# Side-chain swaps in an antibody against acyl carrier protein

The target is acyl carrier protein from Campylobacterales.

Target sequence: MDKNEFQNLLNKAGINKKRLSELSNIPYATVNAWGSRTPYPPYLKFMLENYIKSLDMDKIVEVVKPYTESKED

Starting antibody Fv, with each chain numbered sequentially: VH: QVQLVQSGAEVKKPGASVKVSCKGSGYSFLFYFIHWVRQAPGQRLEWIGEIVGKFGMIKYNQKFKGRVTLTVDISASTAYMELSSLRSEDTAVYYCAREDVNDNAMSAIWGQGTLVTVSS VL: DVVMTQSPLSLPVTPGEPASISCRSSQSLQDDDGNNYLNWYLQKPGQSPQLLIYGASKRASGVPDRFSGSGSGTDFTLKISRVEAEDVGVYYCMQGFQEPSTFGQGTKVEIK

Computed backbone of the complex, before any changes:
């Protein structure tokens, strides 16, 4: 993980470092220091990629929802 | 075309409550922060708070904590702001705004505004 | 709360000429990566605010290139290279770094 990869994942996720801190419940000072005063944690890429997948899945669910809810009766 | 459509103007007496709705164009409120901002006549914009539905995350400006309640009906794609114990100083246009995915608070998408008038 | 101070508060302009609006914050709005949590909005008469600039210098989608933002830390500037009649309204800076988010007083831009 480097700074450009981190920024690209944040852009894809639609969040900034402040929002990442809030969503992850990691202190903002810790998140802000990644890549400047501390190394990027090894779980960060996995966390962001899975968050992005979750957003994409929810968008798909919203689009198909009108067509699937009436079938279960 | 993403839109936010707010409920109509309200006239209230001091001590009453008001509930303003903000309906999205069918996209998920689960992952977007909905901000509430007001503007009293001749005054600057003032942030009231924010809510995102999926995680139950709510933040209030401490100035309004205890009088404001933010809620979201995810299935209806509608956010609500309820302000209680109204005073004449609460007369303002109330806006909802969706946070843009490009990492800024106060998104590019704003509701049309709801005038709330508090008078005796 | 972070205090946002705009200057000038009133800015009469002649169409075709440049305009410049200053915004100062009481605390730094810059993170360790150099990102500045500063937005500019225009509220045209009778309309909702619209986003012009985010991250101090990035134009929002659909905003003409005559609008530009600059600055960092505590001092920020919005520039309009050639003012047009449709640019009238009140311009606000806003910080989204420390809660609560706070706005400047507004700068009323009008044609003279």
């Amino acid at each position: 993980m480097d700074k450009n990869e981190f920024q690209n994942l944040l852009n894809k996720a639609g969040i900034n470092k402040k929002r990442l801190s809030e969503l992850s419940n990691i202190p903002y000072a810790t998140v802000n220091a990644w890549g400047s005063r501390t190394p990027y944690p090894p779980y960060l890429k996995f966390m962001l990629e899975n968050y992005i997948k979750s957003l994409d899945m929810d968008k798909i669910v919203e689009v198909v929802k009108p067509y699937t809810e009436s079938k279960e009766d | 075309q993403v839109q936010l459509v707010q409920s109509g103007a309200e006239v209230k007496k001091p001590g009453a409550s008001v509930k303003v709705s903000c309906k999205g164009s069918g996209y998920s409120f689960l992952f977007y922060f909905i901000h509430w901002v007001r503007q009293a006549p001749g005054q600057r914009l003032e942030w009231i708070g924010e809510i995102v539905g999926k995680f139950g995350m709510i933040k209030y400006n401490q100035k309004f904590k205890g009088r404001v309640t933010l809620t979201v009906d995810i299935s209806a794609s509608t956010a609500y702001m309820e302000l209680s114990s109204l005073r004449s100083e609460d007369t303002a246009v109330y806006y909802c705004a969706r946070e843009d995915v490009n990492d800024n608070a106060m998104s590019a998408i704003w509701g049309q505004g709801t005038l709330v008038t508090v008078s005796s | 709360d972070v205090v946002m101070t705009q200057s000038p508060l009133s800015l009469p302009v002649t169409p075709g000429e440049p305009a410049s609006i200053s915004c100062r914050s009481s605390q730094s709005l810059q993170d360790d990566d150099g990102n500045n949590y500063l937005n500019w909005y225009l509220q045209k008469p009778g309309q909702s605010p619209q986003l012009l600039i985010y991250g101090a210098s990035k134009r929002a989608s659909g905003v003409p290139d005559r609008f530009s933002g600059s600055g960092s830390g505590t001092d920020f500037t919005l520039k309009i290279s050639r003012v047009e009649a449709e640019d009238v309204g009140v311009y606000y800076c806003m910080q989204g770094f420390q809660e609560p988010s706070t706005f400047g007083q507004g700068t009323k831009v009008e044609i003279k």

Every structure and binding effect described here is computed rather than measured.

## Heavy N102->G

What happens when this CDR-H3 residue loses its side chain?

Prediction: Heavy N102->G is predicted to be harmless. The asparagine has no stable contact and the glycine only grazes target G14, so there seems little to lose. The starting design remains the template, the best design so far, on which each mutant is built.

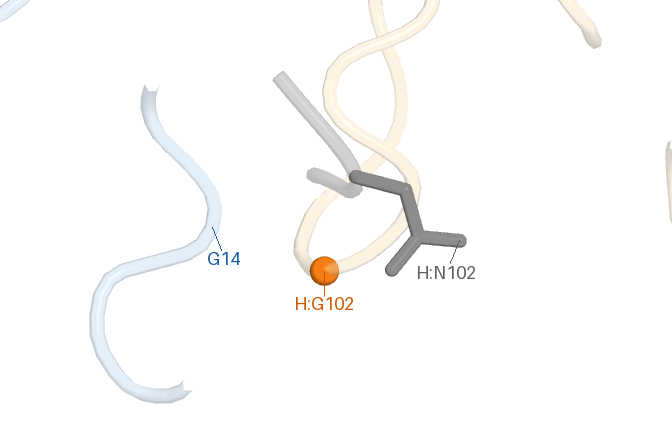
Heavy N102->G near target G14, with the old binder laid onto the new pose, the old side chain gray, the new one orange and the target blue. Here and below, any dashes link polar atoms that lie close in one sampled model; the text goes by what most predictions agree on, which may be fewer bonds.

## Heavy S28->W

How does a bulky ring fare here in CDR-H1?

Prediction: The swap is predicted to be harmless, and the template stays. Serine rests against target E62, whereas tryptophan, for all its size, only brushes it.

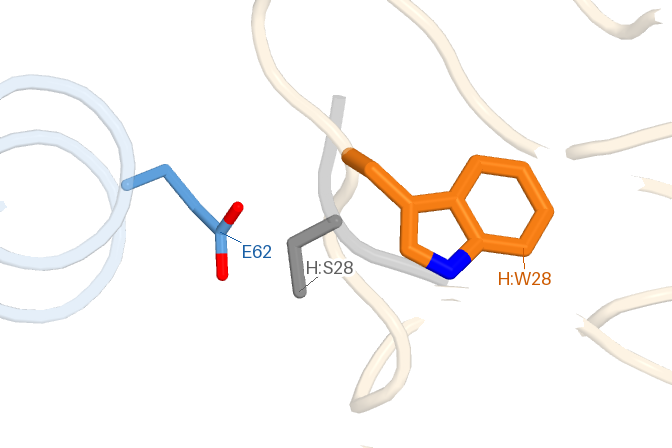
Heavy S28->W beside target E62.

## Light D32->L

What follows from making this CDR-L1 acid hydrophobic?

Prediction: Leucine is predicted to be harmless, leaving the template unchanged. Aspartate forms hydrogen bonds with target N32 and S36 and a salt bridge with target R37. Leucine gives up those side-chain bonds but packs against target N32 and R37 and keeps the backbone bond to N32, which may suffice.

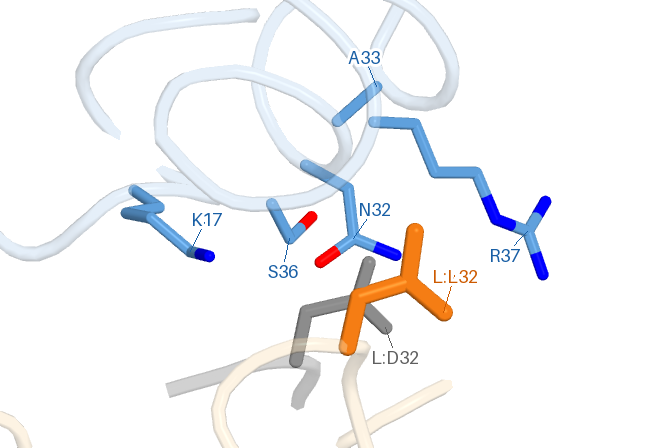
Light D32->L with target N32, S36 and R37.

## Heavy K59->H / light D32->P / light G96->A

What do these swaps in CDR-H2, CDR-L1 and CDR-L3 do together?

Prediction: They are predicted to be very harmful. In the template, heavy K59 pairs with target E22, light D32 bonds to target N32, and light G96 skims target K18. The mutant cannot be placed reliably. Proline might distort CDR-L1, but the cause is not isolated.

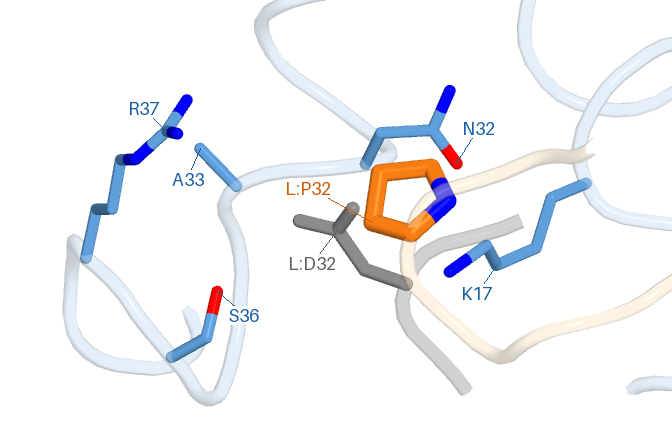
Light D32->P with target N32, S36 and R37.

## Heavy Y32->G / heavy D103->K / heavy N104->Q / light Y37->L

What is the net effect of replacing two tyrosines and altering CDR-H3?

Prediction: Overall, the mutant is predicted to be neutral, and it is not kept. Heavy Q104 packs against target N16 and hydrogen-bonds to it, while light L37 loses the tyrosine's packing on that same residue. Gain and loss may cancel. Neither heavy G32 nor heavy K103 makes a lasting contact.

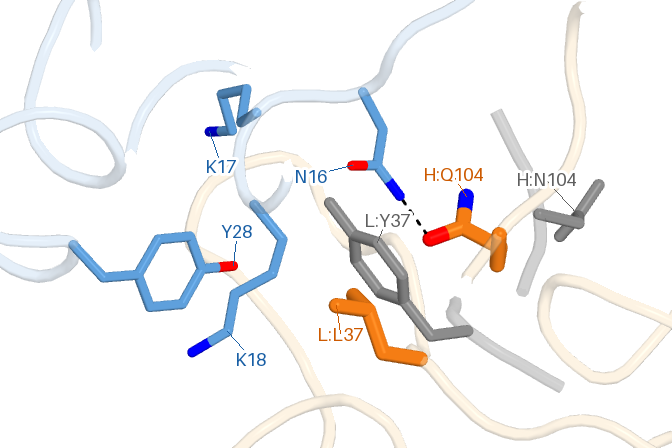
Heavy N104->Q / light Y37->L around target N16 and K18.

## Heavy Y32->I / light D31->Y / light D32->N

How does the antibody respond when neighbouring CDR-L1 acids are replaced alongside a CDR-H1 swap?

Prediction: This combination is predicted to be strongly harmful. It removes the salt bridges from light D31 to target K17 and from light D32 to target R37, and no dependable pose emerges. Heavy Y32 has no stable contact and light D32 can spare its charge, so suspicion falls on light D31->Y, without proof.

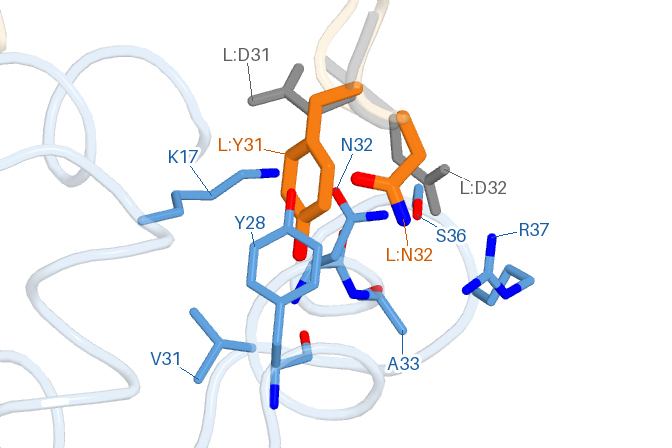
Light D31->Y / light D32->N near target K17, N32 and R37, with the mutant laid onto the earlier design's pose.

## Heavy S28->T / heavy F33->W / heavy D103->Q / light F97->L

What comes of enlarging one ring, removing another and making two polar swaps?

Prediction: The set is predicted to be very helpful and becomes the template. Heavy T28, heavy W33 and light L97 keep their predecessors' packing on target E62, R19 and Y28, respectively. Heavy Q103 has no steady partner. The backbone hydrogen bond from light 97 to target K18 disappears, as does the bond from heavy H35 to target R19. Tryptophan's broader ring may suit the arginine, but the contacts do not clearly explain the gain.

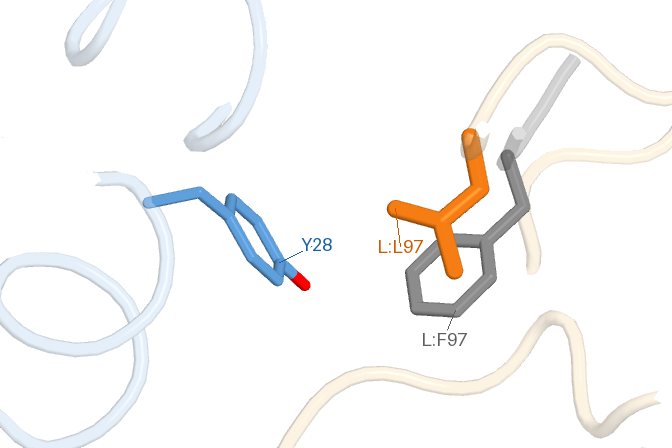
Light F97->L beside target Y28.

## Heavy W33->T / heavy M57->R / light D31->Q

What if two hydrophobic side chains turn polar and an acid becomes an amide?

Prediction: The result is predicted to be severely harmful. In the template, heavy W33 lies against target R19, heavy M57 against target E22 and L23, and light D31 against target K17. With no trustworthy pose for the mutant, lost packing and lost charge both remain plausible causes.

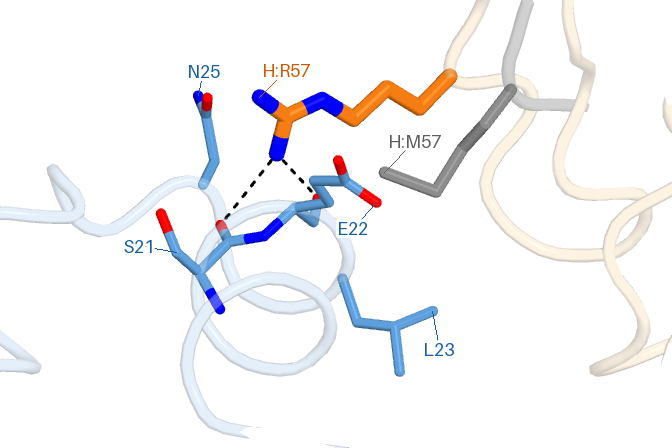
Heavy M57->R with target E22 and L23.

## Heavy T28->V / heavy V101->Y / light Y37->F

How does removing two hydroxyls while adding a CDR-H3 tyrosine turn out?

Prediction: These swaps are predicted to be harmful. Light Y37 packs against target N16 and K18, whereas phenylalanine only grazes target N16 and Y28. Heavy V28 sits more loosely on target E62, and heavy Y101 meets target G14 as valine does. The looser packing may outweigh gains elsewhere, including a bond from heavy N104 to target N16.

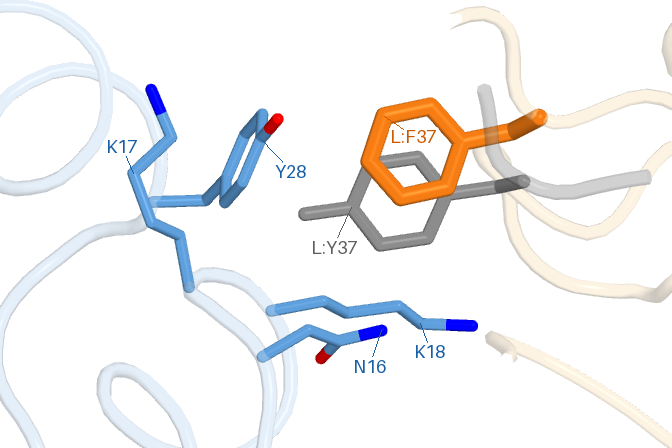
Light Y37->F among target N16, K18 and Y28.

## Heavy M57->I / heavy K59->Y / light Y37->W

What results from reshaping CDR-H2 and enlarging the CDR-L1 ring?

Prediction: This mutant is predicted to be harmful. Heavy I57 keeps target L23 but loses E22, which heavy Y59 still contacts. Light W37 keeps target K18 but loses N16, and light D31 stops packing on target K17. New hydrogen bonds from heavy W33 to target E22 and heavy H35 to target R19 apparently fail to compensate.

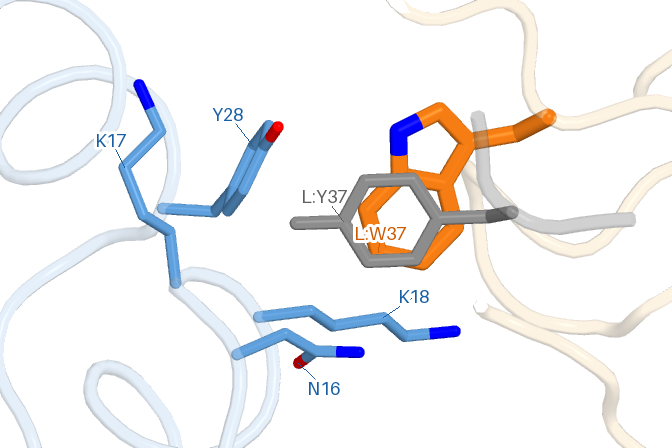
Light Y37->W among target N16, K17 and K18.

## Heavy Y27->W / heavy T28->S / light D33->L / light Y37->W

What is the effect of these paired swaps in CDR-H1 and CDR-L1?

Prediction: Together they are predicted to be very harmful. Leucine cannot replace the salt bridges from light D33 to target K3 and K17, and tryptophan may disturb light 37's fit against target N16 and K18. Both explanations are tentative because the mutant's placement is uncertain.

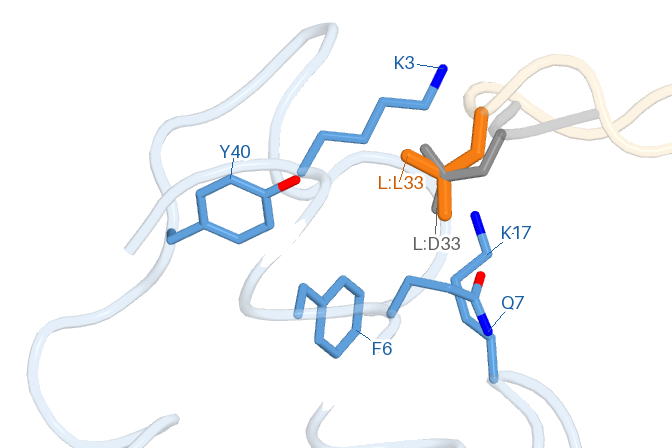
Light D33->L with target K3 and K17.

## Heavy E99->D / heavy V101->R / heavy N102->G

How does CDR-H3 fare with a shorter acid, an arginine and a glycine?

Prediction: The trio is predicted to be helpful and is carried forward as the template. Heavy D99 preserves the salt bridge to target R19. Heavy R101 still packs against target G14 and adds a hydrogen bond to the backbone of target A13. Heavy N104 gains packing on target I15 and a bond to the backbone of target N16. Arginine's reach may help it engage exposed backbone, though no one swap can take the credit.

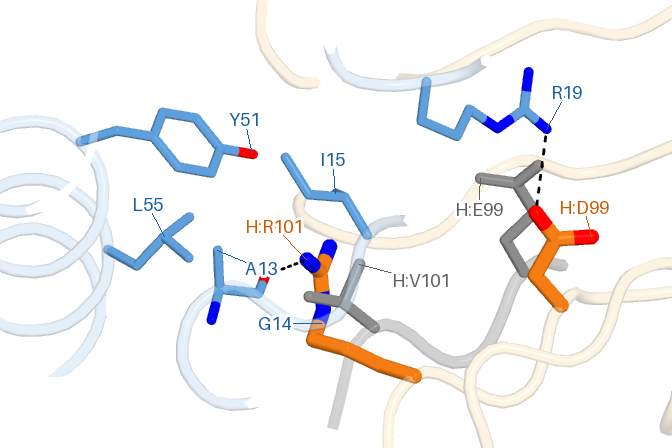
Heavy E99->D / heavy V101->R with target A13, G14 and R19.

## Heavy F55->L / heavy M57->L / light D33->Y

What do two CDR-H2 leucines and a CDR-L1 tyrosine bring?

Prediction: They are predicted to be highly harmful. Light Y33 packs against target K3, F6, Q7 and K17 and bonds to target Y40 and the W34 backbone, but forfeits the salt bridge to K17. Heavy L55 loses target Y51 and scarcely reaches L23, while heavy L57 loses target E22. The added contacts seem a poor substitute for those lost.

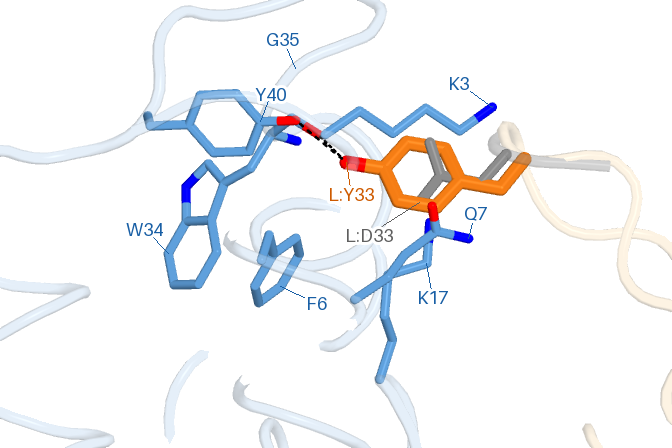
Light D33->Y among target K3, F6, Q7, K17, W34 and Y40.

## Heavy W33->L / heavy F55->V / heavy K59->H / light G96->D

What happens when two rings go, lysine becomes histidine and CDR-L3 gains an acid?

Prediction: The combination is predicted to be harmless, and the template stands. Heavy L33 retains target R19 but loses L23, heavy V55 lets go of target L23 and Y51, and heavy H59 stays on target E22. Light D96 adds a salt bridge to target R19, possibly offsetting the lost packing.

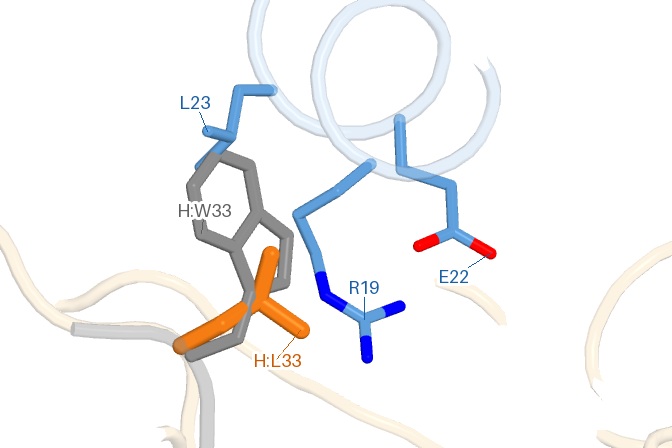
Heavy W33->L near target R19, E22 and L23, with the old binder laid onto the new pose.

## Heavy H35->Q / heavy F55->Y / light D31->W

How do a glutamine and two larger aromatic side chains fare?

Prediction: This set is predicted to be strongly harmful. The template's heavy H35 only brushes target R19, heavy F55 lies against target L23 and Y51, and light D31 against target K17. Replacing the acid beside that lysine is again suspect, but there is no reliable pose to confirm it.

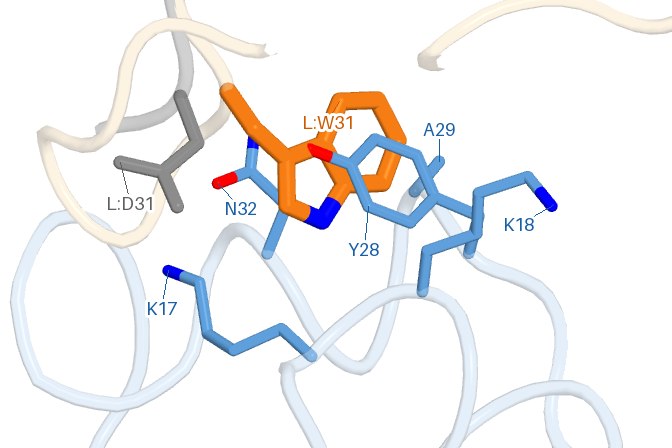
Light D31->W near target K17, K18 and Y28, with the mutant laid onto the earlier design's pose.

## Heavy T28->K

What does a positive charge do at this CDR-H1 position?

Prediction: Lysine is predicted to be neutral and is not adopted. It packs against target E62, which threonine only grazes in this template, but forms no salt bridge despite the opposite charges.

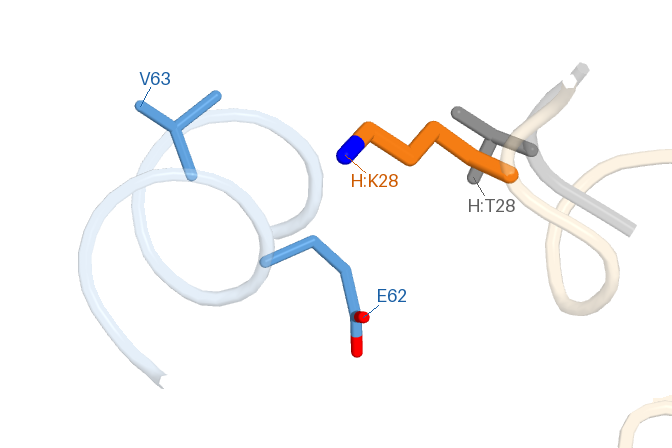
Heavy T28->K beside target E62 and V63.

## Heavy F55->N / heavy N104->S / light D33->S / light L97->I

What follows from three smaller polar side chains and a leucine isomer?

Prediction: The mutant is predicted to be very harmful. Heavy N55 loses target Y51 and hardly meets L23. Heavy S104 bonds to target N16 but gives up the packing and backbone bonds along target G14 to N16. Light S33 offers target K17 a hydrogen bond in place of a salt bridge, while light I97 stays on target Y28. The losses probably add up.

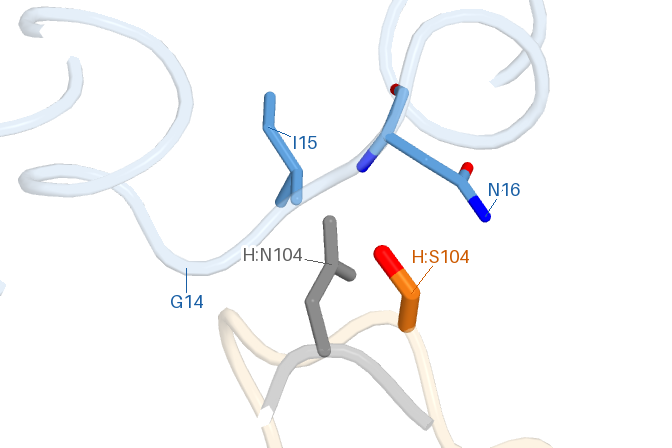
Heavy N104->S with target G14, I15 and N16.

## Heavy F31->I

How does a branched side chain compare with a ring here in CDR-H1?

Prediction: Isoleucine is predicted to be helpful and joins the template. Like phenylalanine, it packs against target L55, D58 and K59. Nearby, heavy T28 gains contact with target K59, heavy L30 with target D58, and heavy K54 hydrogen-bonds to target S54. The smaller residue may let its neighbours settle against this helix.

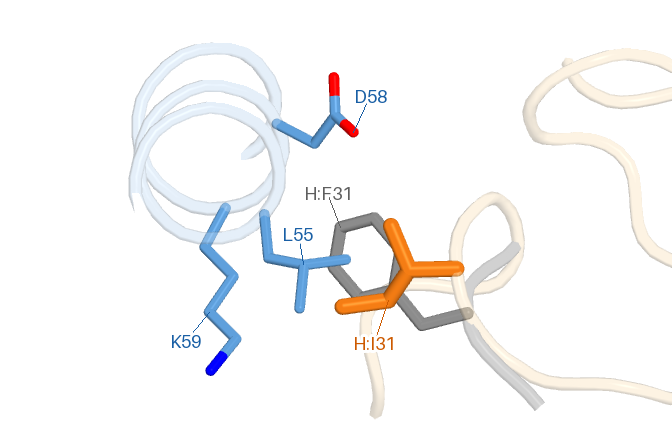
Heavy F31->I with target L55, D58 and K59.

## What this target wants from a binder

The best design overall carries heavy S28->T / F31->I / F33->W / E99->D / V101->R / N102->G / D103->Q and light F97->L. Together these swaps are predicted to be very helpful relative to the start, with a confidently modelled interface.

Final sequence: VH: QVQLVQSGAEVKKPGASVKVSCKGSGYTFLIYWIHWVRQAPGQRLEWIGEIVGKFGMIKYNQKFKGRVTLTVDISASTAYMELSSLRSEDTAVYYCARDDRGQNAMSAIWGQGTLVTVSS VL: DVVMTQSPLSLPVTPGEPASISCRSSQSLQDDDGNNYLNWYLQKPGQSPQLLIYGASKRASGVPDRFSGSGSGTDFTLKISRVEAEDVGVYYCMQGLQEPSTFGQGTKVEIK

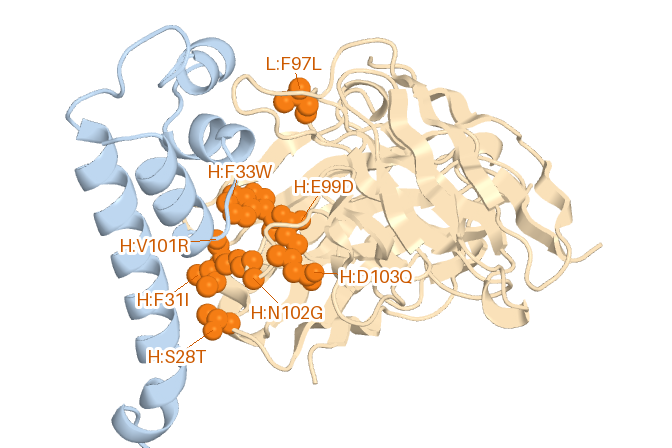
The whole final complex, with the target pale blue, the binder pale orange and side chains that differ from the start as orange spheres.

The predictions favor acids facing the target's basic residues: heavy E50 and D99 at target R19, and light D31 and D33 around target K17. They also favor hydrophobic packing, with heavy W33, F55 and M57 around target L23, light L97 on target Y28, and heavy I31 on target L55. That isoleucine is the only gain traced to a single swap. Heavy R101 and N104 supply hydrogen bonds to the backbone of target A13 and I15, and heavy K54 supplies a positive charge for target D58.

The predictions argue most against replacing light D31 or D33. Every mutant that does so is predicted to be very harmful, although each carries other swaps too. Light D32->P and other rings at light Y37 also appear only in unfavorable combinations. Heavy F55 deserves similar caution, though one combination tolerates its loss. By contrast, heavy 28 accepts varied side chains, and light D32 can trade its salt bridge for leucine packing.